# Seventeen Side Chains and a Mixed Surface: Redesigning a Binder for a Sigma-70 Region 2 Domain

The site in this talk posed an awkward chemical problem. Greasy and aromatic side chains (tryptophan, tyrosine, leucine, valine) sat beside a dense set of charges, with arginines and acids only a few residues apart. A binder had to cover the first group without stranding the second.

The target was an RNA polymerase sigma-70 region 2 domain-containing protein from Actinoplanes. Sigma factors guide bacterial RNA polymerase to its promoters. Structures and outcomes alike were computed, not measured, so any effect on binding described here is a prediction that may prove wrong.

Target sequence: MTMLSDQSLHQSLVSRIAAGDPAALRMLYGALCEAAYREIQRVLSHPHDVEAVVQATFVEVWWLARYHTQNDDIPAWVTAVAAHRAAERHRVVTSGAHLEEEDNRLILTRILG

Starting binder, 83 residues: SEEFREFLALRLKYAKEGVEELREKGYDEEAVDKVEKYANKTIELLKNTDDFEEIYKKIQNIAQFLTYIMQGKDPDEVFKILN

The two are predicted to dock like this:
């Protein structure tokens, strides 16, 4: 039997992301976006804020994948990133600080082509 | 890579803007000054090292500390936990 676990499949995607493969980033997004949205929506309700945090999350996953190729709980890692960025966004929104979400959108556009 | 360095530099720019906003809003000046010093040291470290994972962890610490300042938490307790 050559059946792979979800853990092995996620680790394979993370290894490909670390090697610069944007298709793997799209696949991991498809696998984990709902879990990320759930974490983000615990703190943020406005759709614009939620989308900005999702973008920030997957930019971060893109750059940090090389440190997680042996991580045996990729969903926990990605949802923790989402939770941290959501908390940060909540602070920024509450304080009235300026929001710079266009940079993450542009970075993802460059990554994904 | 230089692209990763640029990403980290951008995150530090946002961290510094957050520090200035909390200062302008009148949050605990001593706590804000501590976070500012930490951020400035992180900026200098980014110029002198390629240990980008360590820099990223420091950036996460800055963001968390700013959040705690807004919540009125004791910054010395926060620094002890995060460092």
């Amino acid at each position: 039997m050559t059946m792979l676990s979800d853990q092995s499949l996620h680790q394979s995607l993370v290894s490909r992301i670390a090697a610069g493969d944007p298709a793997a980033l799209r696949m991991l997004y498809g696998a984990l976006c709902e879990a990320a949205y759930r974490e983000i929506q615990r703190v943020l309700s406005h759709p614009h804020d939620v989308e900005a945090v999702v973008q920030a999350t997957f930019v971060e996953v893109w750059w940090l994948a090389r440190y997680h190729t042996q991580n045996d709980d990729i969903p926990a890692w990605v949802t923790a990133v989402a939770a941290h960025r959501a908390a940060e966004r909540h602070r920024v929104v509450t304080s009235g600080a300026h929001l710079e979400e266009e940079d993450n959108r542009l970075i993802l556009t460059r990554i994904l082509g | 890579s230089e692209e990763f360095r640029e990403f980290l530099a951008l995150r530090l720019k946002y961290a510094k803007e957050g520090v200035e906003e909390l200062r302008e809003k009148g949050y605990d000046e001593e706590a804000v000054d501590k976070v500012e010093k930490y951020a400035n040291k992180t900026i200098e470290l980014l110029k002198n090292t390629d240990d980008f994972e360590e820099i990223y962890k420091k950036i996460q610490n800055i963001a968390q500390f700013l959040t705690y300042i807004m919540q009125g938490k004791d910054p010395d307790e926060v620094f002890k936990i995060l460092n």

The starting binder met the target through helices 1 and 3. On helix 1, E3, F4 and F7 covered the target's W63, with F4 also reaching L64 and F7 reaching V59. R11 formed salt bridges with the target's E60 and E88, Y14 lay near E100 and D103, and E21 met the loop at S95, G96 and A97. On helix 3, E53 touched Y67, Y56 met E60 and L64, A63 sat against E88, and L66 and M70 lay along R91. This was the first baseline, and each mutant was compared with the best design at that point.

## E53→V

The first substitution was E53→V, on helix 3. The mutant was predicted to bind the target less avidly than the baseline. E53 had rested against the target's Y67; with V53, the model offered no placement it could trust. Valine is nonpolar but short, so it may have offered that ring too little, though this is only an inference. The starting design remained the baseline.

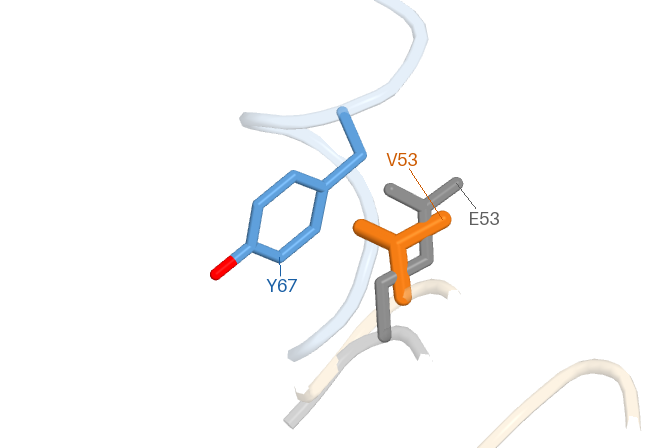
Close-up of E53→V, with the old side chain in gray, the new one in orange and the target's Y67 in blue. Each close-up shows one of several predicted models, with close polar atoms joined by dashes; the discussion ignores those that don't recur across predictions.

## F4→M + F7→Y

Two helix 1 substitutions came together here, and the predicted strength of binding shrank. In the baseline, F4 covered the target's W63 and L64, while F7 covered V59 and W63. Neither M4 nor Y7 could be placed with confidence. F4→M removed an aromatic ring and F7→Y added a hydroxyl to one, and either change could have done the harm. The pair was not carried forward.

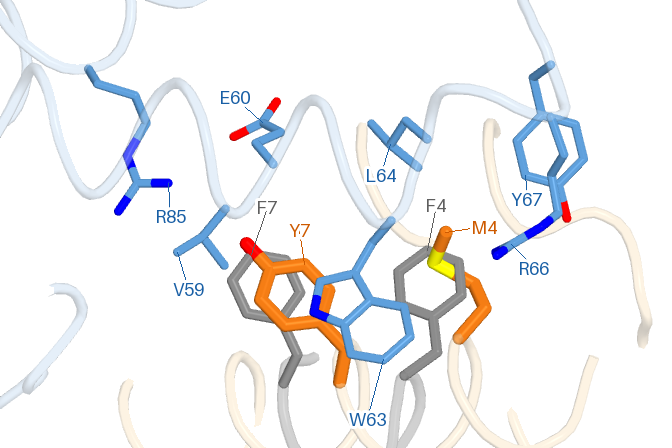
Close-up of F7→Y and F4→M, with target residues V59, E60, W63, L64, R66, Y67 and R85.

## R11→K

With R11→K, the complex was expected to form less readily. R11 had bridged two target acids, E60 and E88, while also lying against R85, a like charge. Lysine kept the positive charge, yet the modelled interface was no longer dependable. Charge alone was apparently not enough; arginine's larger, flatter head group may suit a spot between two acids better. The baseline kept its arginine.

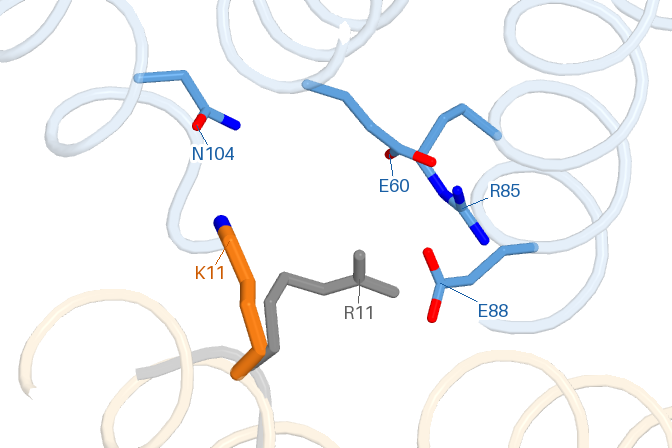
Close-up of R11→K, the mutant laid onto the earlier design's pose, with target residues E60, R85, E88 and N104.

## Y56→T

The Y56→T mutant was likely to bind less avidly than the baseline, according to the model. Y56, on helix 3, had hydrogen-bonded to the target's E60 and lain over both E60 and L64. Threonine kept a hydroxyl but lost the ring, and no reliable pose came back. The likeliest reason is size: T56 was too small to cover what tyrosine had covered. Y56 stayed.

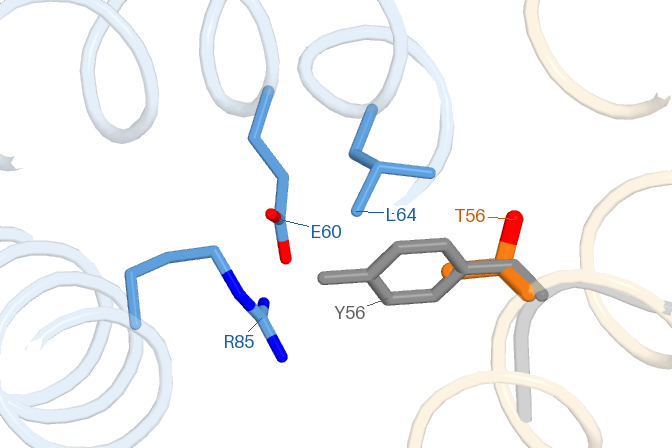
Close-up of Y56→T, the mutant laid onto the earlier design's pose, with target residues E60, L64 and R85.

## E3→L + R11→A

For this double mutant on helix 1, the predicted strength of binding shrank. E3 had rested against the target's W63, and R11 had held its salt bridges to E60 and E88. Neither new side chain could be located with any certainty. Alanine has no charge to offer those acids, which may have mattered, but the effect of L3 beside W63 could not be separated from it. Neither substitution was kept.

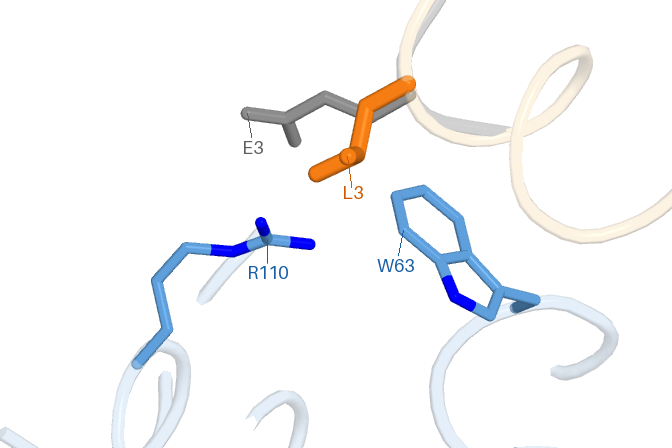
Close-up of E3→L, the mutant laid onto the earlier design's pose, with target residues W63 and R110.

## Q60→I

If the binder underwent Q60→I, its complex was predicted to form less readily. Q60, on helix 3, had only grazed the target's E60 and H84. Even so, I60 left the model without a convincing pose. Isoleucine cannot hydrogen-bond through its side chain, and its neighbors here were polar, so a mismatch of polarity is a fair guess. The baseline was unchanged.

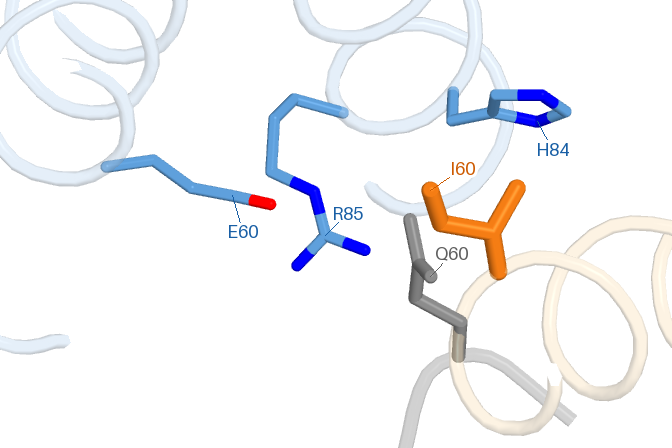
Close-up of Q60→I, with target residues E60, H84 and R85.

## A63→K

The A63→K mutant was also likely to bind less avidly than the baseline, by the model's reckoning. A63 had lain close against the target's E88. On paper, a lysine facing a glutamate looks attractive, but K63 had no trustworthy placement. A long side chain may simply have been too bulky where alanine had fitted closely. A63 was retained.

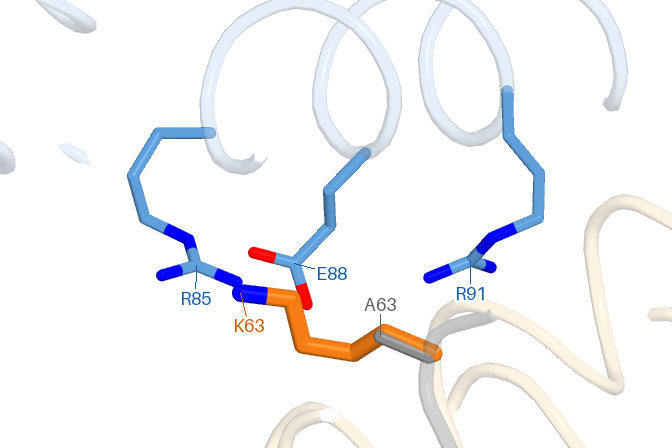
Close-up of A63→K, the mutant laid onto the earlier design's pose, with target residues R85, E88 and R91.

## R11→K + F52→D

Here R11→K returned, joined by F52→D on helix 3, and the predicted strength of binding shrank. R11 had its salt bridges to the target's E60 and E88; F52 had made only slight contact with Y67. Neither K11 nor D52 settled into a dependable pose. R11→K had already fared worse alone on this same baseline, so the result was consistent with that, and what F52→D added remained unknown. The starting design was still the one to beat.

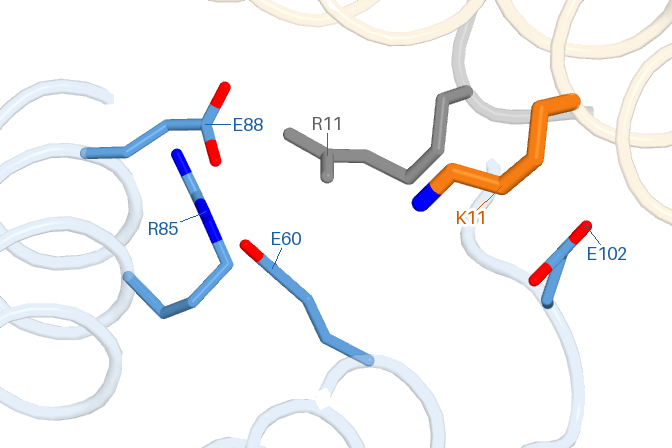
Close-up of R11→K, with target residues E60, R85, E88 and E102.

## E53→L

Position 53 came up again, this time with leucine. The complex was predicted to form far more readily. L53 touched the same target residue that E53 had, Y67, so the contact list alone did not explain such a large gain. A plausible reading is that a nonpolar side chain suited that aromatic ring better than a charged one, provided it was longer than valine. E53→L was carried forward, and the design with L53 became the baseline.

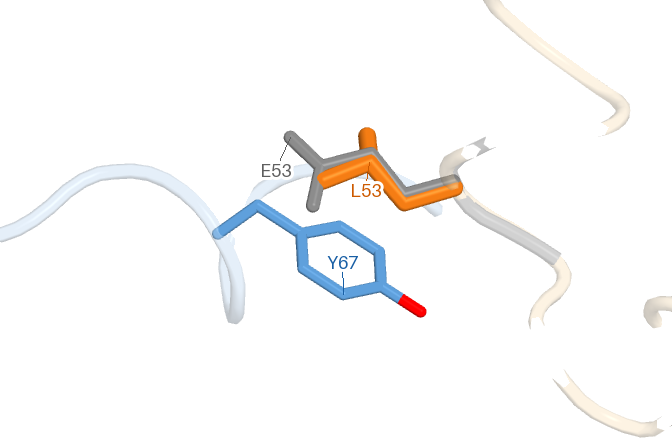
Close-up of E53→L, with target residue Y67.

## Y14→K

On the new baseline, the Y14→K mutant was likely to bind less avidly, again as a prediction. Y14 had lain against the target's E100 and hydrogen-bonded to D103. K14 made no lasting contact with the target, despite a charge opposite to both acids. The loss of the aromatic ring and its contacts probably outweighed any attraction. Y14 stayed.

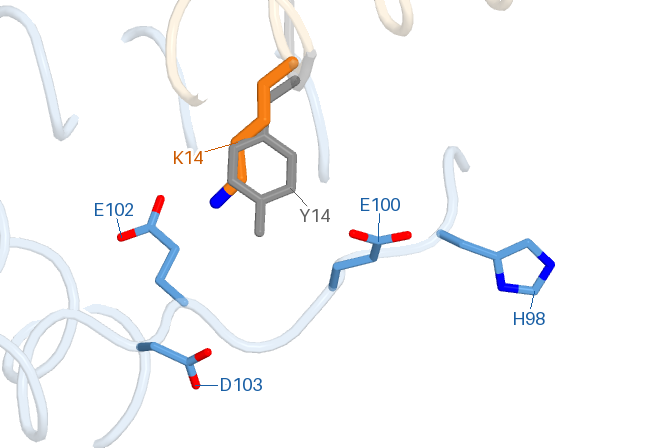
Close-up of Y14→K, with target residues H98, E100, E102 and D103.

## F7→Y

Now F7→Y was tried without F4→M. The predicted strength of binding grew by a large margin. Y7 covered the same target residues as F7, V59 and W63, and Y14 now also lay against D103. Tyrosine keeps the ring and adds a polar group, which may suit a surface that is part greasy, part charged, but no new hydrogen bond from Y7 appeared to prove it. The earlier failure of the pair cast suspicion on F4→M, though the baseline then still had E53. F7→Y was kept, so the baseline now carried L53 and Y7.

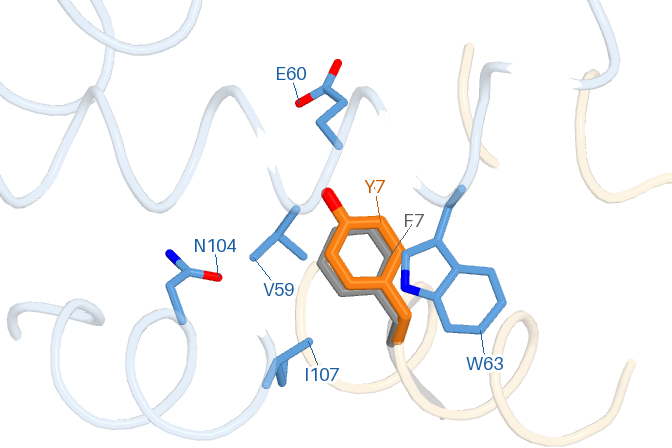
Close-up of F7→Y, with target residues V59, E60, W63, N104 and I107.

## Q60→N

With Q60→N, the complex was predicted to form about as readily as the baseline's. Q60 had only skimmed the target's E60 and H84, whereas N60 hydrogen-bonded to R85. In exchange, R11 no longer lay against R85. One contact gained and one lost may have roughly cancelled out. With no clear advantage, N60 was not adopted.

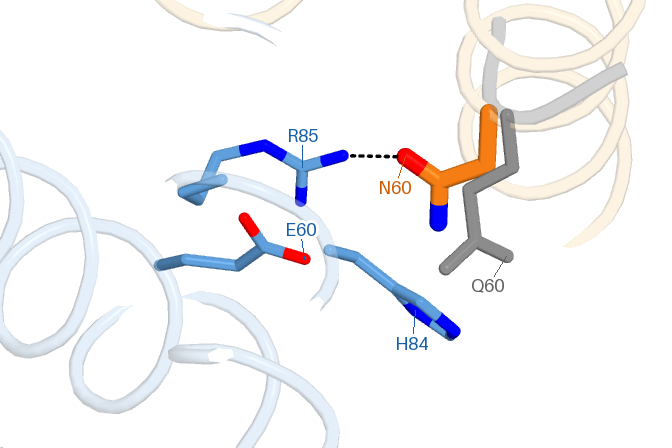
Close-up of Q60→N, with target residues E60, H84 and R85.

## E17→L + E21→M

This pair sat further along helix 1, and the mutant was likely to bind far less avidly than the baseline, by prediction. E17 had barely met the target's H98; L17 made slight contact with V92, A97 and L99. E21 had lain against S95, G96 and A97; M21 kept S95, dropped the other two and reached R91. Y7 gained a hydrogen bond to E60, and Q60 one to R85, but Y14 lost its contacts with E100 and D103. That loss may account for much of the drop, though neither substitution could be singled out. Both glutamates stayed.

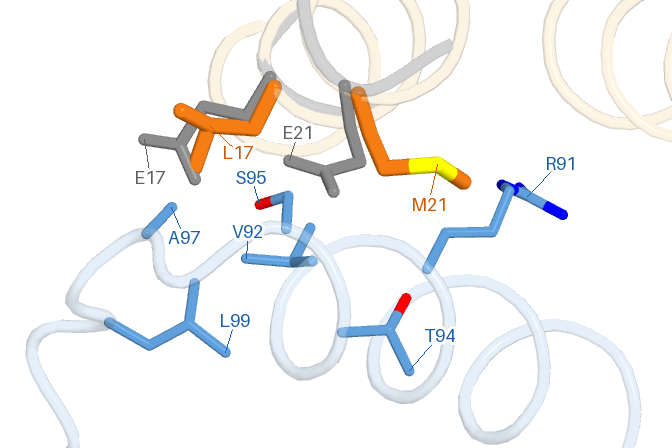
Close-up of E21→M and E17→L, the old binder laid onto the new pose, with target residues R91, V92, T94, S95, A97 and L99.

## E3→R + Y56→F

For this double mutant, the predicted strength of binding shrank sharply. R3 still covered the target's W63, but it brought a positive charge close to R110. F56 still lay over E60 and L64, but without the hydroxyl it lost the hydrogen bond to E60. Elsewhere, E21 let go of S95 and G96, and M70 of T94. Like-charge repulsion and the missing hydrogen bond are both reasonable suspects, and this mutant could not tell them apart. The baseline held.

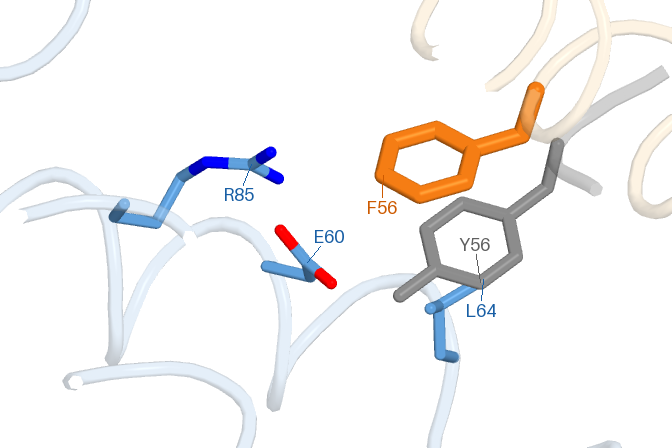
Close-up of Y56→F, with target residues E60, L64 and R85.

## A15→L + T67→I

One substitution fell on each helix, and the complex was predicted to form more readily, a plain gain rather than a large one. A15 had made no steady contact; L15 just reached the target's E88 and R91. T67 had merely brushed R91, while I67 lay firmly against A87, E88 and R91. Y14 picked up H98, and M70 lost S95. The extra nonpolar surface on helix 3 may have helped, but the two substitutions were never separated. Both were carried forward.

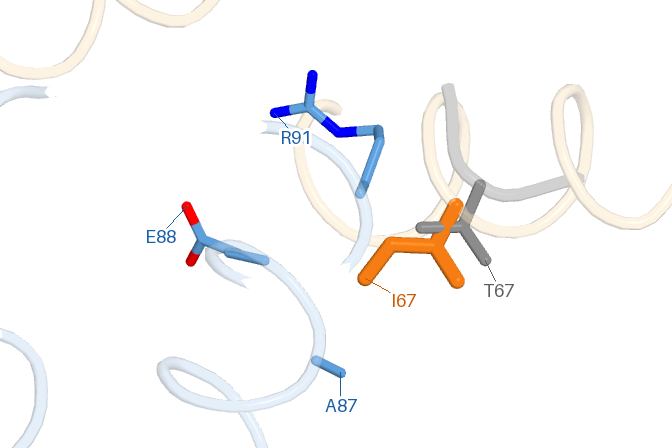
Close-up of T67→I, with target residues A87, E88 and R91.

## Y7→F

This substitution put the original phenylalanine back at position 7, and the mutant was likely to bind far less avidly than the baseline, as modelled. Y7 had covered the target's V59 and W63; F7 had no pose worth trusting. The two side chains differ only by a hydroxyl, so that polar group seems to have mattered here, in line with the earlier gain from F7→Y. Y7 stayed.

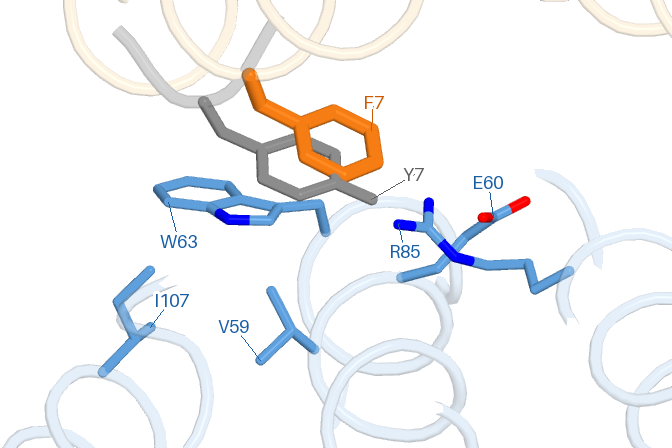
Close-up of Y7→F, with target residues V59, E60, W63, R85 and I107.

## Y56→L

With Y56→L, the predicted strength of binding again shrank by a large margin. Y56 had hydrogen-bonded to the target's E60 and covered L64; L56 could not be placed reliably. Leucine is nonpolar, which might have suited L64, but it has neither a ring nor a hydroxyl to offer E60. The baseline stood.

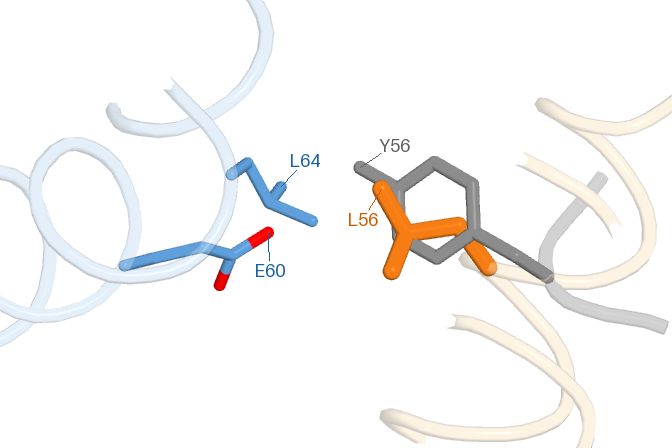
Close-up of Y56→L, with target residues E60 and L64.

## The design that came out on top

The best design overall was therefore the one carrying E53→L, F7→Y, A15→L and T67→I, predicted to bind far better than the starting binder.

Final binder: SEEFREYLALRLKYLKEGVEELREKGYDEEAVDKVEKYANKTIELLKNTDDFLEIYKKIQNIAQFLIYIMQGKDPDEVFKILN

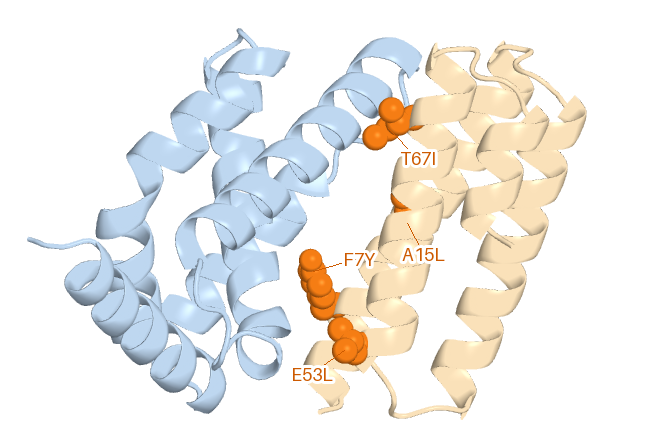
The whole final complex, with the target in pale blue, the binder in pale orange and the side chains that differ from the start as orange spheres.

## What this target wants from a binder

The predictions favored aromatic side chains with a hydroxyl at three binder positions. Y7 covered the target's V59 and W63, and outdid phenylalanine in both direct comparisons. Y14 served E100 and D103, where lysine lost its hold. Y56 served E60 and L64, where threonine and leucine both fared worse; phenylalanine did too, but only alongside E3→R.

They favored arginine at position 11, between the target's E60 and E88. Lysine fell short there, and alanine failed in company with E3→L. Against Y67, position 53 wanted a nonpolar side chain of leucine's length, not valine's. Position 63 favored small alanine over lysine beside E88, and position 60 accepted glutamine or asparagine but not isoleucine.

Other lessons were looser. I67 and L15 helped as a pair. Replacing E17 and E21 together did harm, as did both pairs that changed E3, and the culprit was never isolated. F4→M remained under suspicion only. What the predictions advised against was trading a ring for a small or flexible side chain, and assuming that a matching charge alone would hold an interface together.